# Reshaping a nanobody against an Enterobacterales relaxase

The target was a relaxase from Enterobacterales: MLIRVKGYNDGGKEYLEEGKKNGRDLTREELDDRVILYGDLDLTQMIYRQIPDKGQERYVSFTLSFREEYVANETLLAITQEFKDFLMYAYEEEEYNFYAEAHIPKIKFLPDQKTGKMIERKPHIHILVPRKICYPAGK

The starting nanobody, numbered sequentially rather than by an antibody scheme, was: EVQLVESGGGLVQAGESLRLSCAASGSISRATYPGWYRQPPGKQREGVAAILRDGSTYYAESVKGRFAISKANAKNTVYLQMNSLRPEDTAVYYCKVFIGPGDYWGQGTQVTVSS

A model of the two together, with the target as the first chain:
Amino acid sequence: MLIRVKGYNDGGKEYLEEGKKNGRDLTREELDDRVILYGDLDLTQMIYRQIPDKGQERYVSFTLSFREEYVANETLLAITQEFKDFLMYAYEEEEYNFYAEAHIPKIKFLPDQKTGKMIERKPHIHILVPRKICYPAGK
Amino acid sequence: EVQLVESGGGLVQAGESLRLSCAASGSISRATYPGWYRQPPGKQREGVAAILRDGSTYYAESVKGRFAISKANAKNTVYLQMNSLRPEDTAVYYCKVFIGPGDYWGQGTQVTVSS
Repeated sequence: MLIRVKGYNDGGKEYLEEGKKNGRDLTREELDDRVILYGDLDLTQMIYRQIPDKGQERYVSFTLSFREEYVANETLLAITQEFKDFLMYAYEEEEYNFYAEAHIPKIKFLPDQKTGKMIERKPHIHILVPRKICYPAGK
Repeated sequence: EVQLVESGGGLVQAGESLRLSCAASGSISRATYPGWYRQPPGKQREGVAAILRDGSTYYAESVKGRFAISKANAKNTVYLQMNSLRPEDTAVYYCKVFIGPGDYWGQGTQVTVSS
């Protein structure tokens, strides 16, 4: 399992729901099944959009990429919970926001748009975490 | 196991106010993100407001400053005060609670704002 981490200012919901629009012949719905593993995407967007926009990163995106062609939904849920517990070990659940969904390929193989080589598509977990921490009063 | 019932919708004129209520049949004290969503005619359902367990509130940009979410845990009820209503606020409004991996939705209440 490979983990990529990148910060963004906005656009997380649009990316997950629709993907990149330029140069794409297929929609997110045609390419993948989206399975919600934890949280609420609209809420996550509302939270990071309320951070005053000074051009900075307002949320962090994690992409958990699997080598396996198939990963059971129960396994995806368990990995997501373990990752959340690891990532947020210093916080109570009320102190952060965490959203996760899996993208499970409907289309297992696609040609690379630049080389024409067939690329095997595999499951990913996408995680969004707003860069806002809510502390209890008196902390 | 939780059932949600929205009430308080109706027809109003632009600039008027409405208060929506969402009564839960079971305890919502474990709910992480009680919230309100709406589906405008011919559009996708969108998030409107949420209130976290610690009382923090979050709003969509289009309603910030006009709408206020609140809750009364002792009554298992979530409220949405909607002020300065606009025709663009016309939608079916849904209450939602998130408990663990499961979402529980109400049936919806219609809000119609005439010019």

All structures and effects on binding were computational predictions, not measurements.

## CDR2 and its neighbouring loops

Step 1 applied p.Arg30Thr/p.Arg53Lys to the nanobody. Arg30 had no stable contact, while Arg53 formed a salt bridge with target Glu94. The pair was predicted to be beneficial and became the running best. Lys53 kept the bridge, Thr30 stayed free, and Leu52 gained packing against target Leu43, which may explain the improvement.

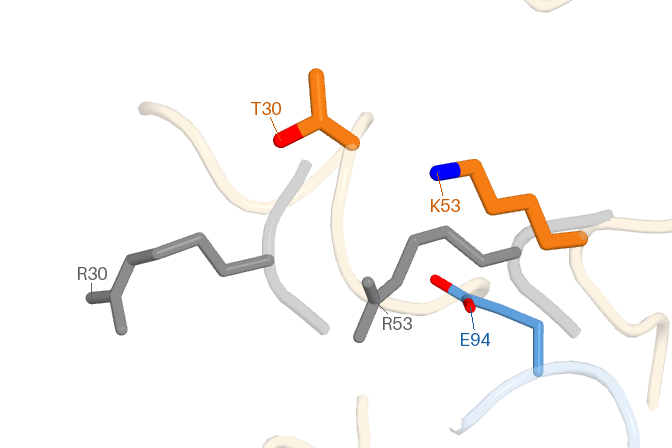
Nanobody substitutions p.Arg30Thr/p.Arg53Lys with target Glu94, showing old side chains in gray, new ones in orange and target residues in blue. Only one of the repeated predictions is pictured each time, with dashes for its possible hydrogen bonds; the description keeps to bonds found in a majority of the models.

Step 2 tried p.Thr57Asn/p.Phe98Ile/p.Gly100Tyr. Thr57 made a backbone hydrogen bond to target Gln50, and Phe98 rested on target Tyr38, which Gly100 grazed. Predicted binding was about unchanged, so the running best stood. Asn57 only brushed target Gln50, but Tyr59 took up the hydrogen bond. Ile98 met target Asp40 and Tyr100 covered target Tyr38, so losses and gains plausibly cancelled.

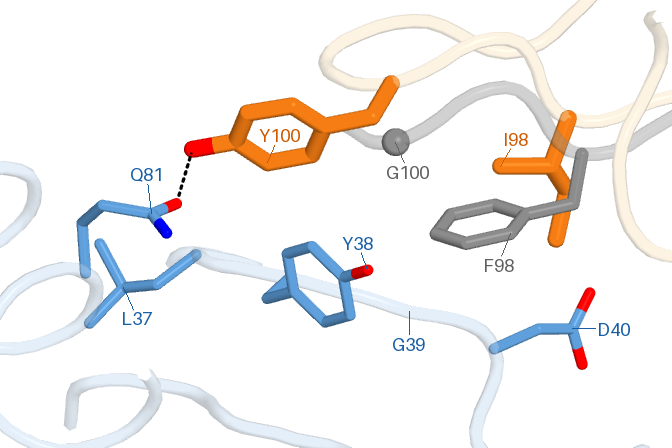
Substitutions p.Phe98Ile/p.Gly100Tyr with target Tyr38, Gly39 and Asp40.

Step 3 introduced p.Tyr33Phe/p.Lys53Arg/p.Gly100Ser. Of the old residues, only Lys53 had a firm partner, target Glu94. The variant scored below the running best and was dropped. Phe33 reached target Leu43, but Arg53 and Ser100 held no contact. The missing salt bridge may have contributed, although arginine had formed it before.

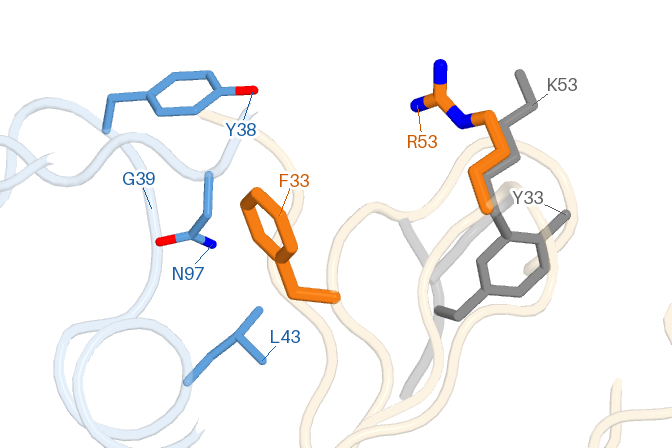
Substitutions p.Tyr33Phe/p.Lys53Arg with target Tyr38 and Leu43, the old binder overlaid on the new pose.

Step 4, p.Lys53Arg/p.Gly100Ser/p.Pro101Ala, repeated two of those substitutions and replaced a proline that skimmed target Leu37. It was predicted to be neutral and was not kept. Arg53 bridged to target Glu94, Asp54 met target Pro136, and Ser100 and Ala101 were free. Either positive side chain apparently could serve at position 53.

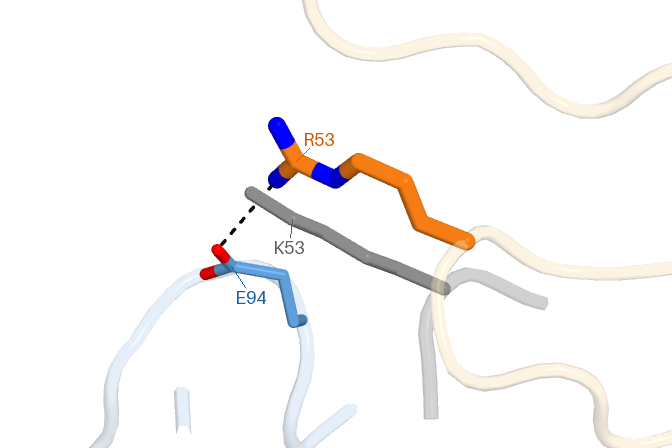
Substitution p.Lys53Arg with target Glu94.

Step 5 made p.Thr32Leu/p.Ala50Val/p.Asp54Asn. Thr32 and Asp54 lacked lasting contacts, and Ala50 just reached target Leu43 and Met46. This design was more likely to bind, by the model, and became the running best. Leu32 lay against target Glu93, and the larger Val50 packed against target Leu43 and Met46. Asn54 touched target Pro136 and hydrogen-bonded to the backbone of target Glu94, Cys134 and Tyr135. Better hydrophobic filling and an amide that, unlike aspartate, donates hydrogen bonds could both have helped.

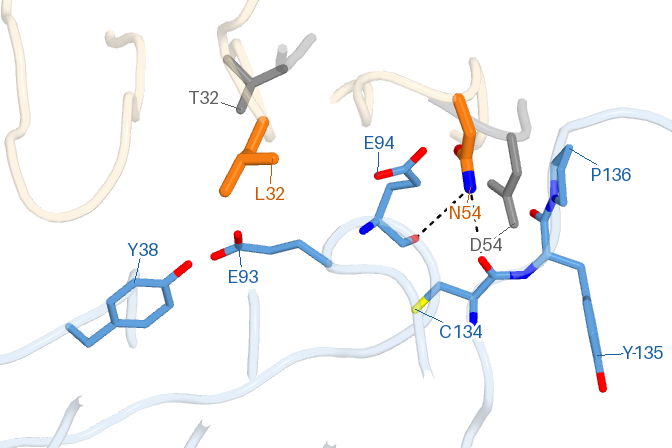
Substitutions p.Thr32Leu/p.Asp54Asn with target Glu93, Glu94 and Cys134 to Pro136.

## The target helix around Leu43 and its flanks

In step 6 came p.Tyr33Phe/p.Tyr58Ile/p.Gly100Ser. Tyr33 now touched target Asp40 and Leu43, Tyr58 spanned target Leu43, Met46, Ile47 and Gln50, and Gly100 was free. Predicted binding was far weaker, and the set was discarded. The nanobody could not be placed reliably. Since the other two substitutions had appeared in a milder setback, suspicion fell on Ile58, which lacks a broad ring to cover the helix.

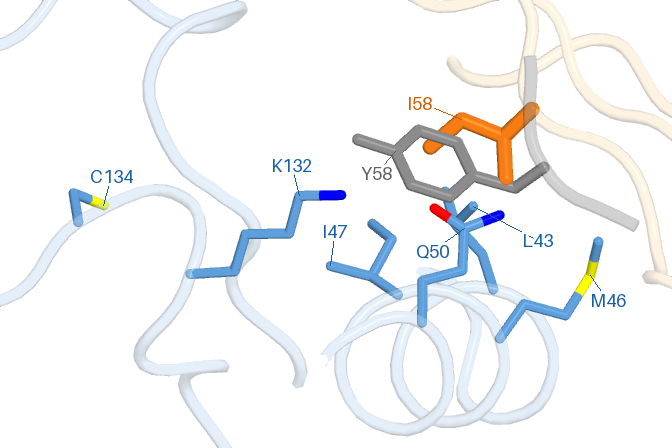
Substitution p.Tyr58Ile with target Leu43, Met46, Ile47 and Gln50.

Step 7 tested p.Leu32Ile/p.Tyr59Phe/p.Phe98Leu. Leu32 had contacted target Glu93, Tyr59 had grazed target Met46, and Phe98 had covered target Tyr38 and Gly39. The variant scored far below the running best and was dropped. Ile32 and Leu98 lost their contacts, and Phe59 remained marginal. The lost packing probably outweighed new contacts from Asn54 to target Ala137 and Thr57 to target Gln50. Similar hydrophobicity did not guarantee a similar fit.

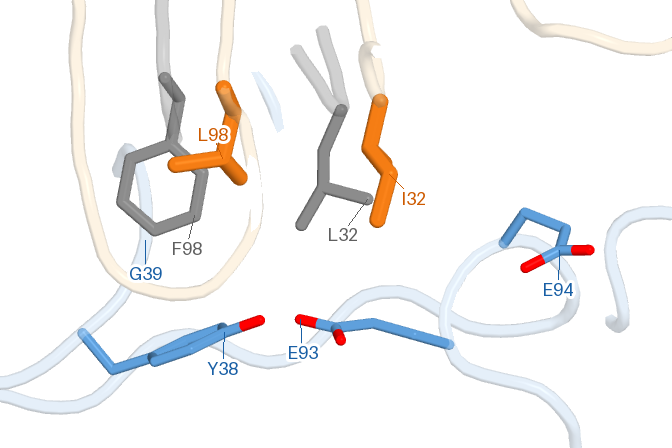
Substitutions p.Leu32Ile/p.Phe98Leu with target Tyr38, Gly39 and Glu93.

Step 8 was p.Leu52Ile/p.Tyr59Lys/p.Gly100Val. Leu52 sat against target Leu43 and Cys134, while the other two made little or no contact. The prediction was neutral, and nothing was carried forward. Ile52 retained only target Leu43, and Val100 reached target Tyr38. Leu32 switched from target Glu93 to Tyr38, and Gly47 lost its backbone hydrogen bond to target Asp42, in what seemed an even trade overall.

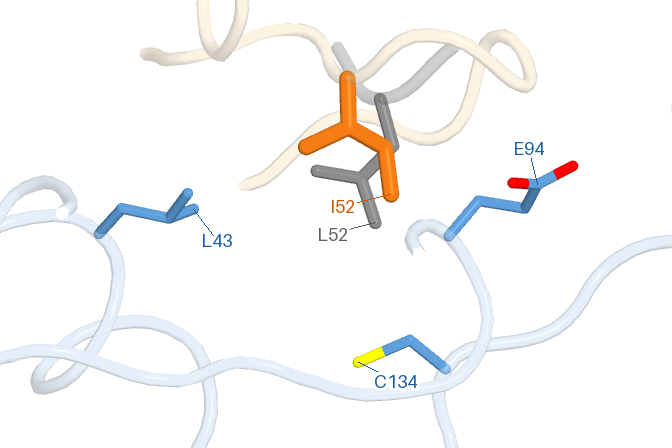
Substitution p.Leu52Ile with target Leu43, Glu94 and Cys134.

Step 9 combined p.Leu32Tyr/p.Tyr58Ile/p.Tyr59Met/p.Lys96Gly. Besides the residues facing target Glu93 and the helix, it replaced Lys96, the salt-bridge partner of target Asp40. The combination was expected to hurt greatly and was rejected. No dependable complex emerged. Removing both the Tyr58 ring and the charge pair was a plausible cause, though neither was isolated.

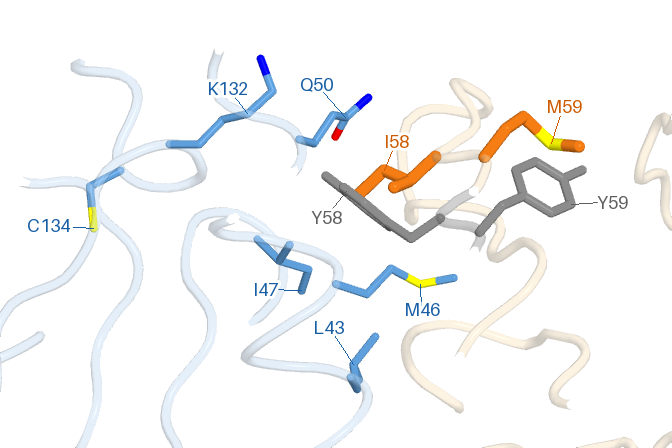
Substitutions p.Tyr58Ile/p.Tyr59Met with target Leu43, Met46, Ile47 and Gln50.

Step 10, p.Leu32Arg/p.Leu52Trp/p.Lys96Arg, replaced the leucines touching target Glu93, Leu43 and Cys134 and the lysine paired with target Asp40. By the model, this design was far less likely to bind, and it was set aside. Its placement was too uncertain to assign contacts. All three side chains had grown, so crowding was possible even with the charge at position 96 preserved.

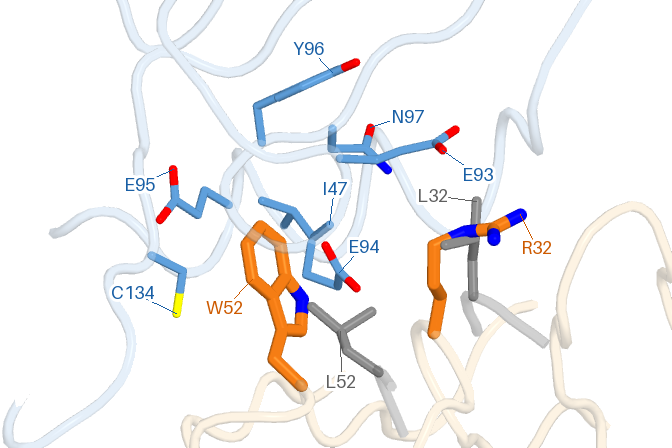
Substitutions p.Leu32Arg/p.Leu52Trp with target Ile47, Glu93 and Cys134.

Step 11 brought p.Tyr33Asn/p.Tyr58Gln/p.Tyr59Leu/p.Pro101Glu. Tyr33 and Tyr58 both packed against target Leu43 and its neighbours, whereas Tyr59 was peripheral and Pro101 free. The set was predicted to be strongly deleterious and was not kept. Again there was no trustworthy pose. Smaller polar amides were probably poor replacements for two rings on a largely hydrophobic surface.

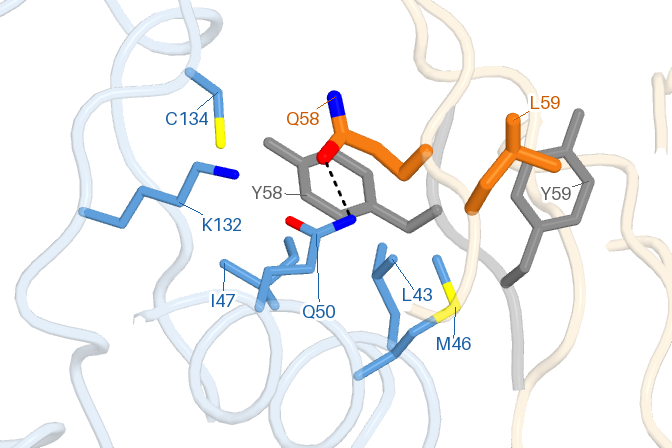
Substitutions p.Tyr58Gln/p.Tyr59Leu with target Leu43, Met46, Ile47 and Gln50.

Step 12 applied p.Leu32Phe/p.Tyr33Phe/p.Val50Asn, changing residues that together touched target Glu93, Asp40, Leu43 and Met46. Predicted binding was weaker, so the running best remained. Phe33 spread over target Tyr38, Gly39 and Leu43, but Phe32 found no partner and Asn50 lost target Met46. The lost contact at position 32, or a polar group against the hydrophobic helix, may have been responsible.

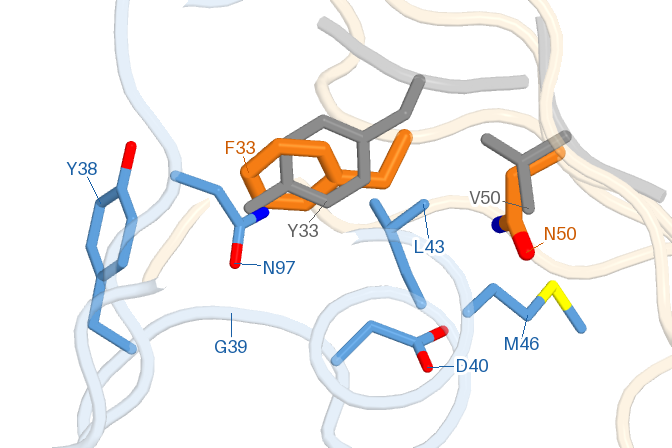
Substitutions p.Tyr33Phe/p.Val50Asn with target Tyr38, Leu43 and Met46.

## The target loops around Gly39 and Cys134

Step 13 introduced p.Tyr33Phe/p.Asn54Arg/p.Thr57Pro/p.Ile99Lys. Tyr33 lay on target Asp40 and Leu43, Asn54 bonded to the target backbone, Thr57 skimmed target Gln50, and Ile99 was free. The design scored above the running best and replaced it. Phe33 added target Tyr38 and Gly39 to its contacts, while Pro57 and Lys99 had none. Arg54 left the target's Cys134 loop but engaged target Glu94, as did Leu52 and the Lys53 backbone. Phe33 had also appeared in losing sets, so any benefit from it presumably depended on context.

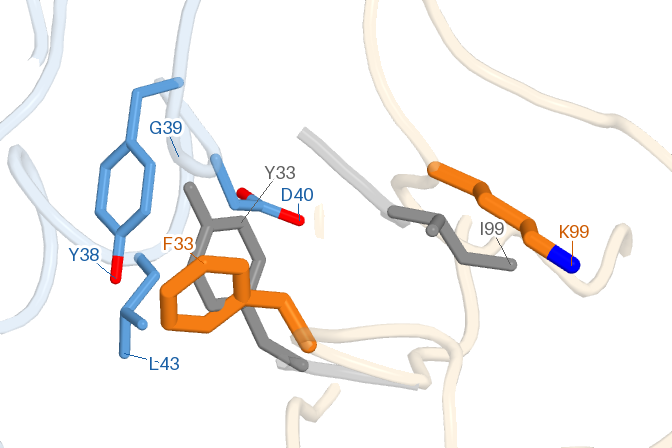
Substitutions p.Tyr33Phe/p.Ile99Lys with target Tyr38, Gly39, Asp40 and Leu43, the old binder overlaid on the new pose.

Step 14 tried p.Val50Ala/p.Ser56Asp/p.Phe98Tyr/p.Pro101Ala. The old residues' target partners were, respectively, Leu43, the Ala137 backbone, Ile36 to Tyr38, and Leu77. Predicted binding was much weaker, and the variant was discarded. The nanobody shifted: Tyr98 lay on target Tyr38 and Gly39, Ala50 and Asp56 made only glancing contacts, and Ala101 made none. Phe33 also lost target Tyr38 and Gly39, so several losses may have compounded.

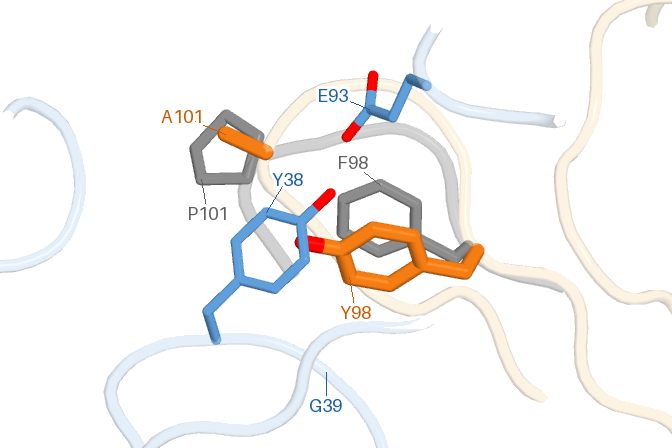
Substitutions p.Phe98Tyr/p.Pro101Ala with target Tyr38, Gly39 and Glu93, the old binder overlaid on the new pose.

Step 15 made p.Pro34Ala/p.Arg54Asn/p.Phe98Tyr. Pro34 had no stable partner, Arg54 held target Glu94, and Phe98 ran along target Ile36 to Tyr38. The substitutions were expected to help and were carried forward. Ala34 stayed free, while Asn54 bonded to the backbone of target Cys134 and touched target Pro136. Tyr98 bonded to the backbone of target Gly39, which phenylalanine's side chain cannot do. These bonds may have contributed, along with restored packing by Leu32, Tyr37 and Val50.

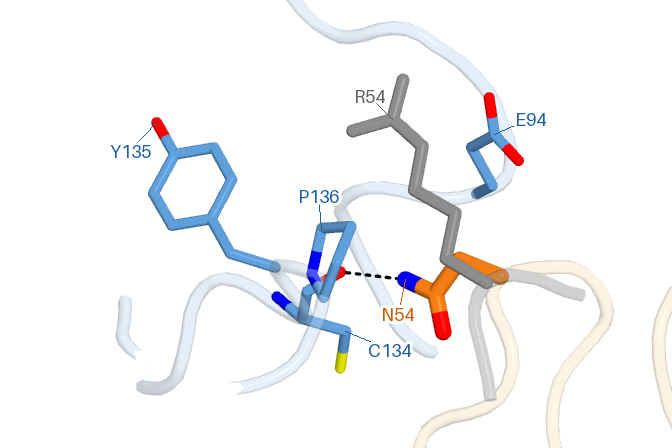
Substitution p.Arg54Asn with target Glu94 and Cys134 to Pro136, the old binder overlaid on the new pose.

Step 16 tested p.Val50Ile/p.Lys53Asn/p.Tyr59Trp. Val50 sat on target Leu43 and Met46, Lys53 now only grazed target Glu94, and Tyr59 brushed target Met46. The variant scored about level with the running best and was not adopted. Ile50 kept both contacts, Asn53 had none, and Trp59 reached target Gln50. That gain perhaps offset the lost contacts of Asn54 with target Cys134 and Tyr58 with target Lys132.

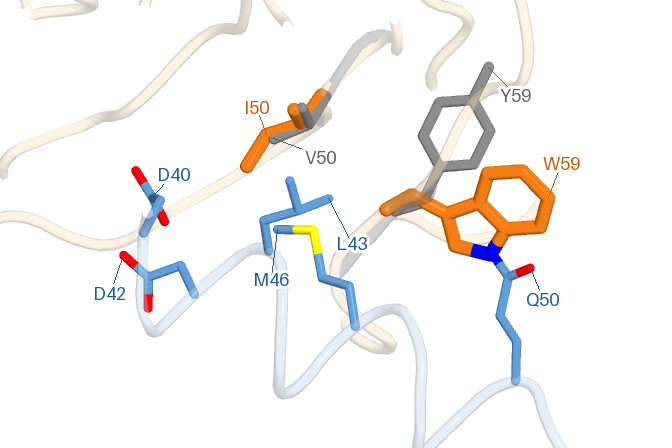
Substitutions p.Val50Ile/p.Tyr59Trp with target Leu43, Met46 and Gln50.

Step 17, p.Val50Ala/p.Ser56Asp/p.Tyr98Phe, changed the same valine and two residues bonded to the target backbone, Ser56 at Tyr135 and Tyr98 at Gly39. It was predicted to be neutral, leaving the running best in place. Ala50 loosened, Asp56 lost contact, and Phe98 covered target Tyr38 and Gly39 without a hydrogen bond. A renewed salt bridge from Lys53 to target Glu94 may have compensated.

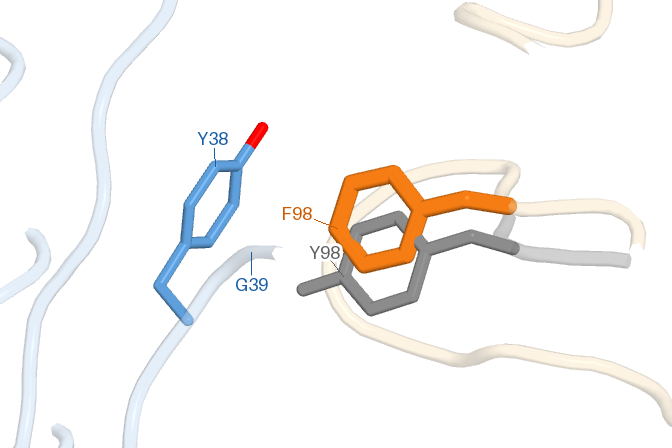
Substitution p.Tyr98Phe with target Tyr38 and Gly39.

## The whole interface

The overall best came from step 15 and carried p.Arg30Thr/p.Thr32Leu/p.Tyr33Phe/p.Pro34Ala/p.Ala50Val/p.Arg53Lys/p.Asp54Asn/p.Thr57Pro/p.Phe98Tyr/p.Ile99Lys. Its interface was confidently modelled, and its predicted binding was far stronger than at the start.

Its sequence was: EVQLVESGGGLVQAGESLRLSCAASGSISTALFAGWYRQPPGKQREGVAVILKNGSPYYAESVKGRFAISKANAKNTVYLQMNSLRPEDTAVYYCKVYKGPGDYWGQGTQVTVSS

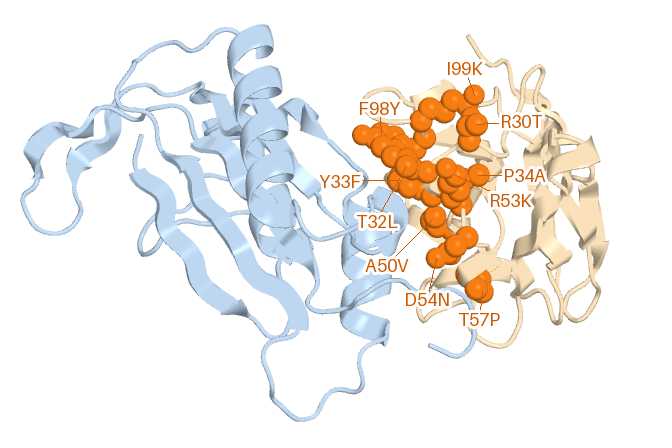
The final complex, with the target pale blue, the binder pale orange and side chains differing from the start as orange spheres.

The predictions favored a hydrophobic cover for the target helix around Leu43: tyrosine at binder position 58, an aromatic ring at 33, and medium aliphatic side chains at 50 and 52. Beside it, the best design paired Lys96 and framework Tyr37 with target Asp40, and the Gly47 backbone with target Asp42. At the edges, the predictions favored Leu32 against target Glu93, an aromatic residue at 98 near target Gly39, and neutral hydrogen-bonding side chains, Asn54 and Ser56, along the backbone of target Cys134 and Tyr135. Binder positions 53, 59 and 100 tolerated more variety.

They argued against removing the Tyr58 ring, replacing Lys96, putting polar amides at 33 or 50, enlarging Leu52, or swapping Leu32 for isoleucine or bulkier residues. Each of these warnings rested on combined substitutions, so none was established for a single residue alone.